# Minibinder mutations at a helical site on NusB

A phenylalanine sits at the centre of this site on transcription antitermination protein NusB from Synergistaceae, within a largely nonpolar patch edged by charged residues. A 66-residue minibinder covers the patch with its first and third helices. All structures here, and all gains, losses and neutral results, are computed rather than measured.

Target sequence: MTRELPKKRRRARELALQLGYLMDMRQELGINEVLGSLPLDEEDPEVRDYAVALTSGLYRERQRLEGILRERLVGWRPERMVAVDRVAIRLAILEGYLERLVPFPVAISEAVELAKLFGTEDSGRFVNGVLGRIFKDLEDVNEESHPS

Starting binder sequence: MEEAYEELIEYLEQVLEIFKRQGNKDAVKEVEKMLKIAKESGEKNIDKIMLLFLRFLAEYQKKRRQ

Folding the sequences together gives this model.
Amino acid sequence: MTRELPKKRRRARELALQLGYLMDMRQELGINEVLGSLPLDEEDPEVRDYAVALTSGLYRERQRLEGILRERLVGWRPERMVAVDRVAIRLAILEGYLERLVPFPVAISEAVELAKLFGTEDSGRFVNGVLGRIFKDLEDVNEESHPS
Amino acid sequence: MEEAYEELIEYLEQVLEIFKRQGNKDAVKEVEKMLKIAKESGEKNIDKIMLLFLRFLAEYQKKRRQ
């Protein structure tokens, strides 16, 4: 039972990446149009619900995610990133930092796997390097004066 | 729309080049079909082609990794 949740979440991330790519390329689409572009109601309910949560989060936070990428990618050329790499990175930041749904290492590992499935031959290494830097910076900002 | 179409064509061509370099003849054939459809359709079916291509990539890469 508990071993099924990681597989379901991995499937959900794949669906969210596909919808996130459409969202990135077709910025005029509303969230209902995006969610309606794949037959999510045919998925296992846990897969569907997590895919909807991730996709909705990408949509809701898209301006904030764009700001984080722009601010944190000094020295990295945006044009070197294929669109699916950007989506994988946004998913990791959403899942690991903005929503706190998984630990940072899990968010990074899952985004790298998405980049390997959908990206170019360099995408996994590229996403891993970018997220390692981003999450290190975000962790440092959040560490101060927080009670447990 | 036109920018999304151009980026999709570029993406398909990048992946096609990778599969050619790898000698993945079956994958080359499938990507060539999708590229032909994308070029013939122009912007008309772009959303469906995007999602079809991404589904193909996920399915293909999973088979290779296993």

The central phenylalanine is target F118. Binder L54, L57 and A58 rest against it from helix 3, while binder Y11 hydrogen-bonds to its backbone from helix 1. Each candidate is compared with the current lead, initially the starting binder.

## E7Q+I46E

As far as binding the target goes, E7Q+I46E is predicted to be highly detrimental. In helix 1, Q7 still lies against target M25, and in helix 3, E46 turns a glancing contact with target R26 into a salt bridge. However, binder M1 leaves target R26, and binder I18 and R21 lose target E121. These losses may outweigh the new bridge, though neither mutation can be blamed individually.

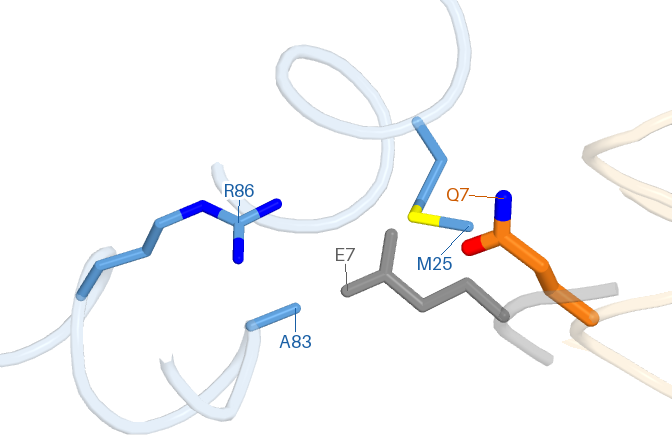
E7Q beside target M25, A83 and R86, with the old side chain gray, the new one orange and target residues blue. These views use one predicted model apiece and draw its polar contacts as dashes; the text goes by what most predictions agree on, which may be fewer bonds.

## Q61F

Predicted binding to the target after Q61F: sharply reduced. Both glutamine and phenylalanine at this helix 3 position rest on target L117. An aromatic ring might seem a natural partner for leucine, but it finds no additional contact, and the size of the drop is unexplained.

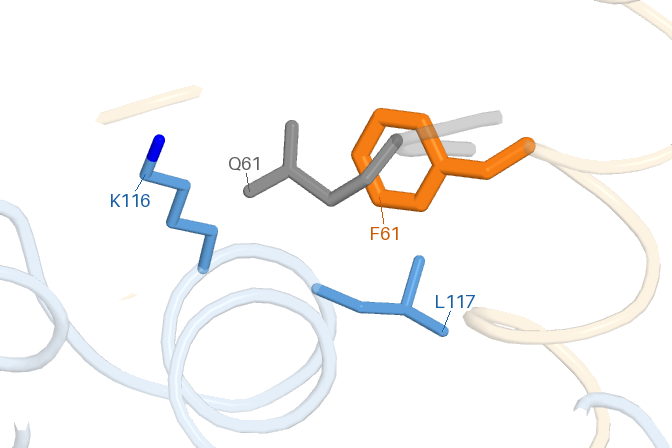
Q61F with target K116 and L117.

## R65E

The R65E variant's modelled grip on the target is looser than before. Binder R65, at the end of helix 3, forms a salt bridge with target E113, whereas glutamate makes no lasting contact. Reversing the charge probably costs a useful attraction.

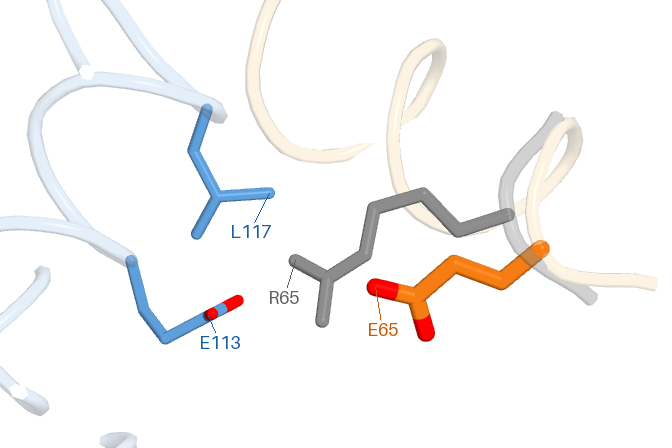
R65E with target E113 and L117.

## M1E+M50I

Introduce M1E+M50I and what you get is a predicted decline in binding. At the binder's N-terminus, E1 loses methionine's contact with target R26 despite the complementary charge. In helix 3, I50 meets target Y21 and M25 as M50 does. Either the lost contact or isoleucine's branched shape could be responsible.

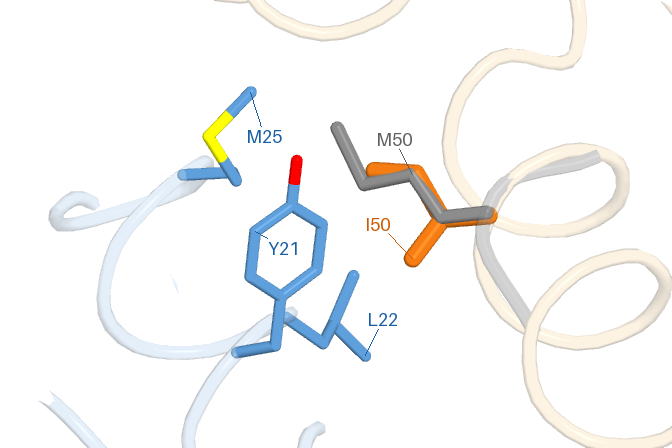
M50I with target Y21, L22 and M25.

## Y11P

Note: Y11P is expected to weaken the complex with the target greatly. Binder Y11 nestles against target Y21 and V84 and bonds to the target F118 backbone. With proline, the binder cannot be placed reliably, plausibly because the ring is gone and helix 1 is disrupted.

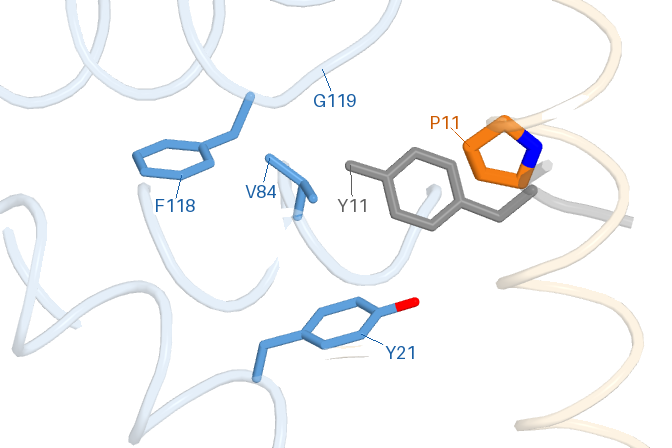
Y11P with target Y21, V84, F118 and G119.

## A4M

For binding to the target, A4M is computed to be very detrimental. The small A4 in helix 1 sits against target M25, and the variant has no dependable bound arrangement. There may be too little room for a long side chain.

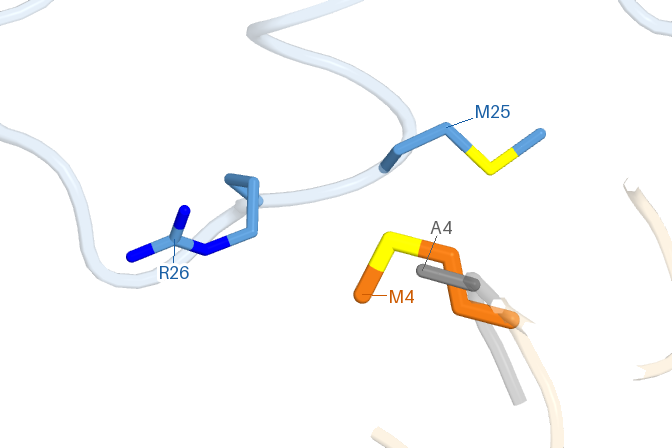
A4M with target M25 and R26.

## V15I

Predicted binding after V15I: improved. Binder V15 in helix 1 has no consistent target contact, while isoleucine just reaches target F118, G119 and T120. Its extra carbon probably helps fill a gap where the target helix gives way to a loop. This candidate becomes the current lead, and V15I is carried forward.

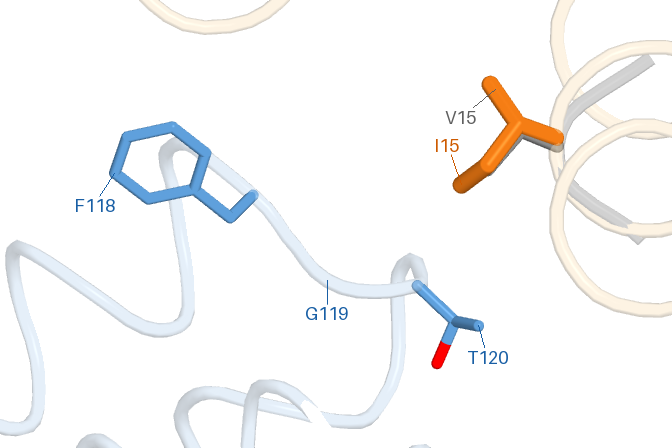
V15I with target F118, G119 and T120.

## M1N+Y11H

The M1N+Y11H variant's predicted grip is about as tight as before. Binder N1 only brushes target R26 and E28. Binder H11 loses target V84, but keeps the backbone bond to target F118 and adds a hydrogen bond to its contact with target Y21. New contacts elsewhere, with target A83, T120 and L22, may help offset the losses. The current lead stays.

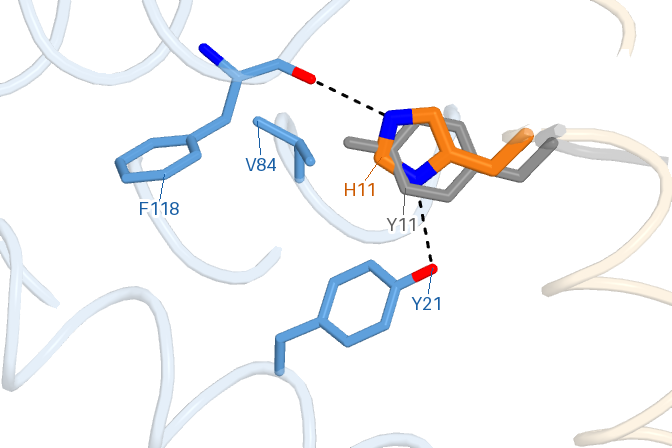
Y11H with target Y21, V84 and F118.

## L8M+L57I

Introduce L8M+L57I and the result is a steep decline in computed binding. Binder position 8 in helix 1 still grazes target Y21 but no longer target M25. Where binder L57 rests on target F118, I57 only skims it and neighbouring L117. Binder Y11 also loses its packing against target Y21. Looser contact with these aromatics is a plausible cause, but the mutations are not separated.

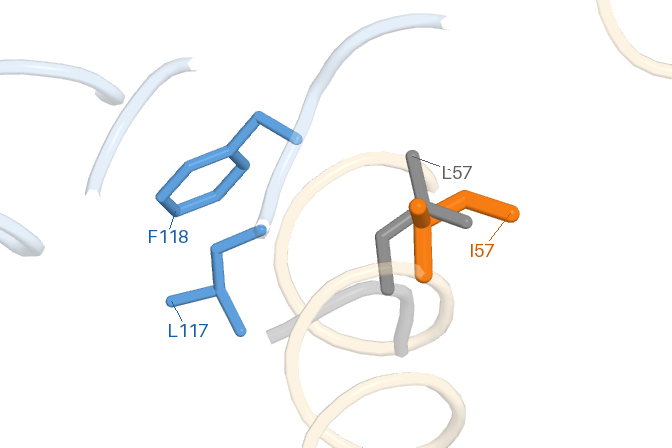
L57I with target L117 and F118.

## I18E+L57A

I18E+L57A is expected to weaken the complex substantially. In helix 1, E18 stays against target T120 and E121 and gains a hydrogen bond to the latter's backbone, but brings like charges together. Binder A57 no longer reaches target F118. Repulsion, lost nonpolar contact or both could account for the result.

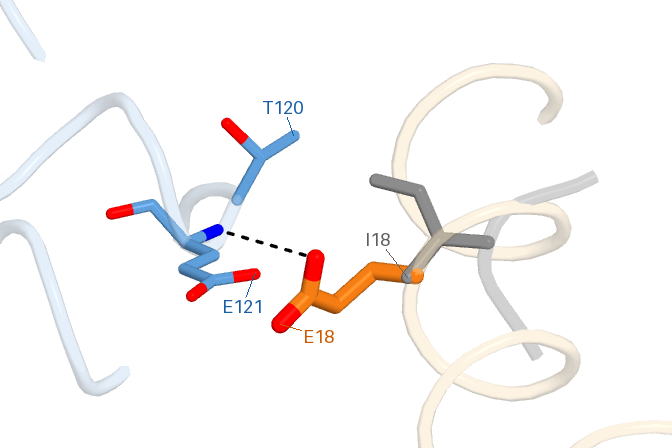
I18E with target T120 and E121.

## A58P

As far as predicted binding goes, A58P is strongly detrimental. Proline keeps alanine's contact with target F118 and adds target L117, while target M25 loses binder E7 and gains binder I46. Proline lacks a backbone NH, so distortion of helix 3 may outweigh the added contact.

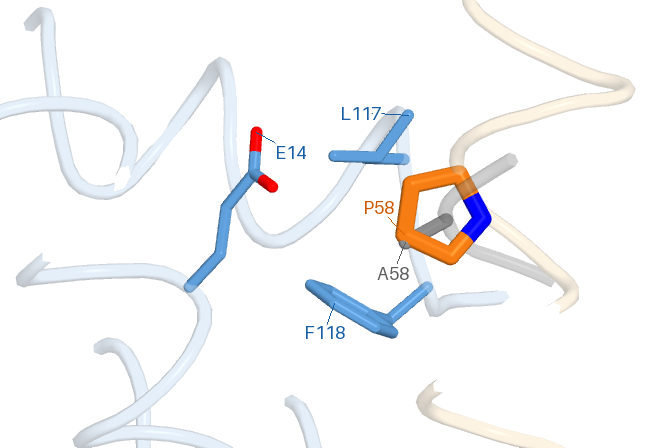
A58P with target E14, L117 and F118.

## A58V

Modelled binding after A58V: reduced. Valine lies on target F118 just as alanine does, so the contacts offer no explanation. Together with A58P, this suggests that the position suits a small residue that readily forms a helix.

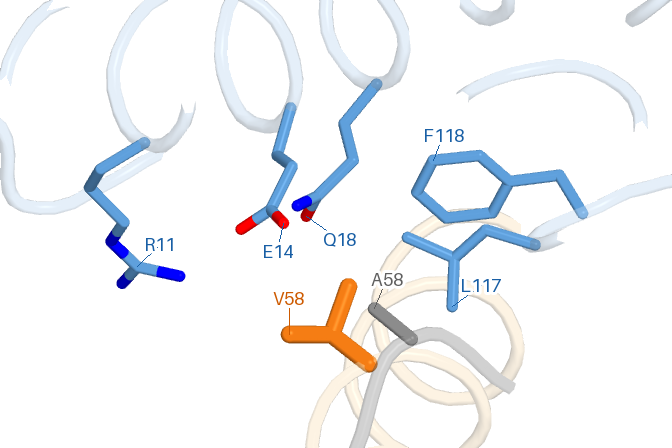
A58V with target R11, E14, Q18, L117 and F118.

## M50I+R65Q

The M50I+R65Q variant's grip is predicted to be looser than the current lead's. Binder I50 retains target Y21 and M25. Binder Q65 gives up the salt bridge to target E113 and the contact with target K116, although it also removes a positive charge near that lysine. The lost bridge echoes R65E, but M50I may contribute.

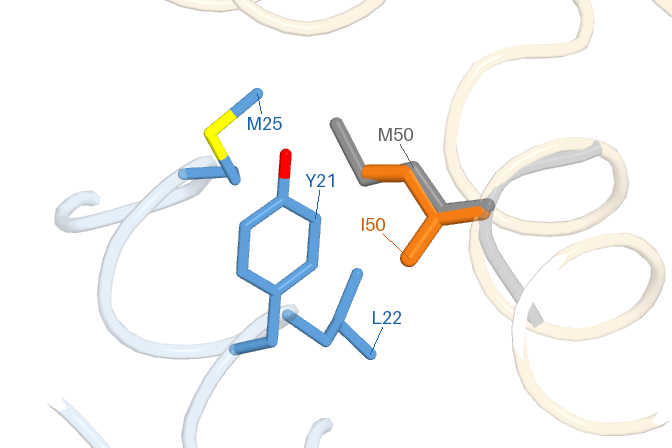
M50I with target Y21, L22 and M25.

## M1E+L54G

Introduce M1E+L54G and what you get is a large predicted decline in binding. In the current lead, binder M1 touches target R26, and binder L54 spans target Q18, Y21 and F118. The variant yields no trustworthy placement. Glycine probably leaves a central cavity and loosens helix 3, though its effect is not isolated from M1E.

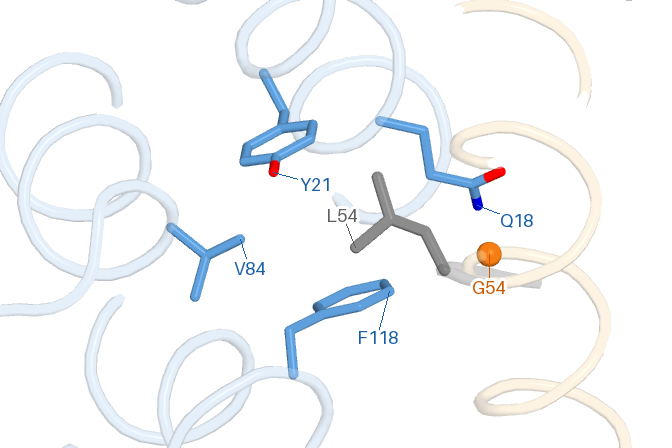
L54G, laid onto the earlier design's pose, with target Q18, Y21, V84 and F118.

## L8F+Y11F

Note: L8F+Y11F is expected to strengthen the complex. Binder F8, like leucine, only grazes target Y21 and M25. Binder F11, lacking the hydroxyl, loses the backbone bond to target F118 and trades target Y21 for V82 while keeping V84. Binder L51 gains contact with target L22 and a backbone hydrogen bond to target Q18. A better nonpolar fit may repay the lost bond, but the credit belongs to the pair. Both mutations join V15I in the current lead.

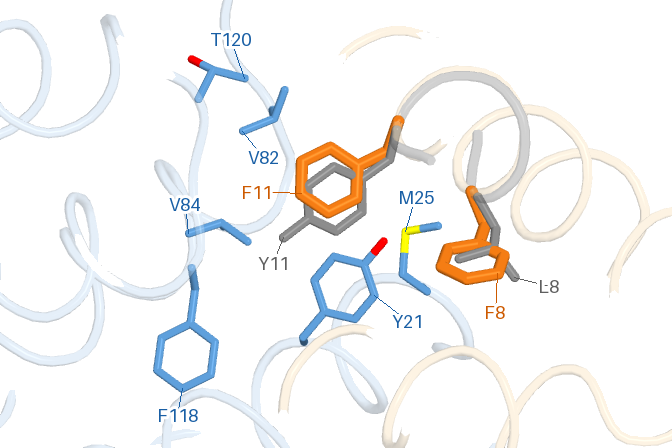
L8F+Y11F with target Y21, M25, V82, V84, F118 and T120.

## M50L

As far as binding the target goes, M50L is predicted to be roughly neutral. Leucine keeps target Y21 and M25 and picks up target L22, which binder L51 loses. Binder E7 leaves target M25 and sits near the like-charged target D24, while binder F11 and I46 gain contacts. The changes appear to balance, and M50L is not kept.

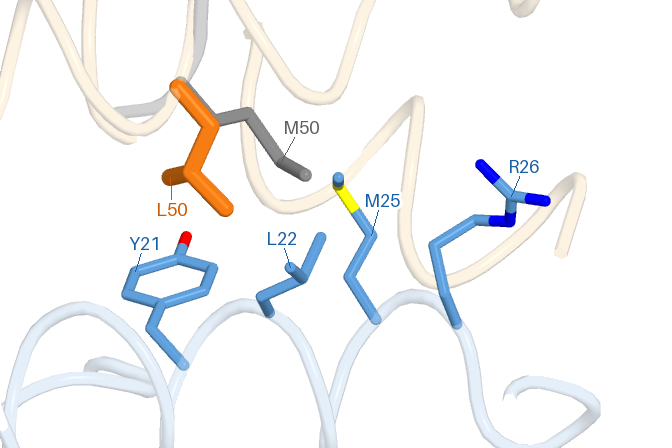
M50L with target Y21, L22, M25 and R26.

## M1S+R55S

Computed binding after M1S+R55S: essentially unchanged. Binder S1 replaces methionine's packing on target R26 with faint contact there and at target M25. In helix 3, S55 hydrogen-bonds to target Q18, which arginine hardly reaches, and binder F8 settles against target Y21. Gains and losses may cancel, and the current lead stays.

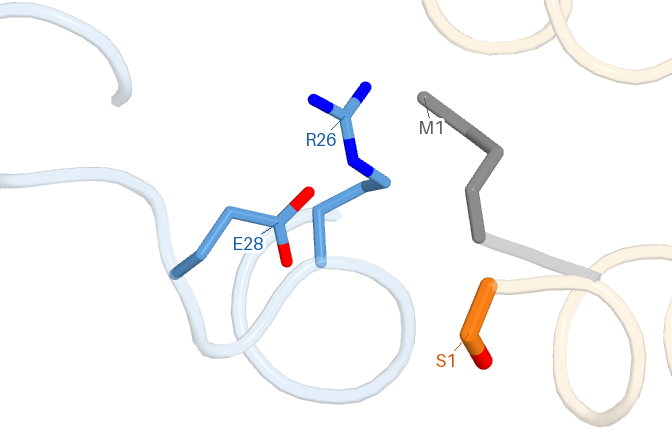
M1S with target R26 and E28.

## L8F+Y11F+V15I

The best design overall carries L8F+Y11F+V15I, all in helix 1, and is predicted to bind far better than the start, with a confidently modelled interface.

Final binder sequence: MEEAYEEFIEFLEQILEIFKRQGNKDAVKEVEKMLKIAKESGEKNIDKIMLLFLRFLAEYQKKRRQ

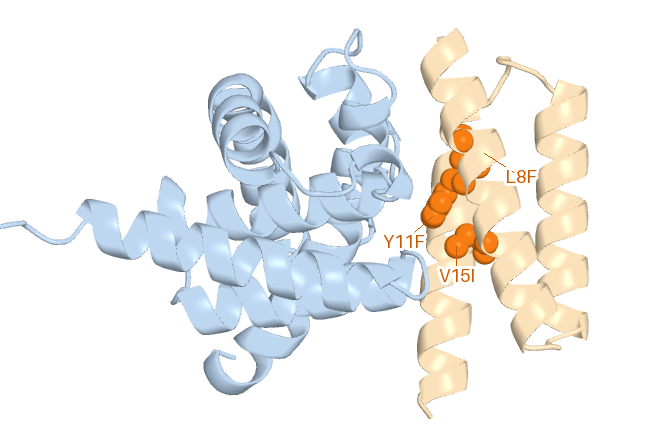
The whole final complex, with the target pale blue, the binder pale orange and the side chains that differ from the start as orange spheres.

## What NusB wants from a binder

The predictions favor a nonpolar core on unbroken helices. Binder L54, L57 and a small A58 cover target F118, while binder L51 and a methionine or leucine at position 50 cover the stretch from target Q18 to M25. On helix 1, they favor alanine at 4, isoleucine at 15 and 18 beside target T120, and an aromatic ring at 11. Phenylalanine at both 8 and 11 does best, so the tyrosine's hydrogen bond appears dispensable in that setting.

Around the rim, the favored design pairs binder R21, D47, K62 and R65 with target E121, R26, E14 and E113 respectively, though only position 65 is probed directly. The predictions argue against proline in the contact helices, larger side chains at binder positions 4 and 58, phenylalanine at 61 and loss of the positive charge at 65. Paired mutations suggest, less directly, also avoiding glycine at 54, alanine or isoleucine at 57, isoleucine at 50 and an acidic side chain facing target E121.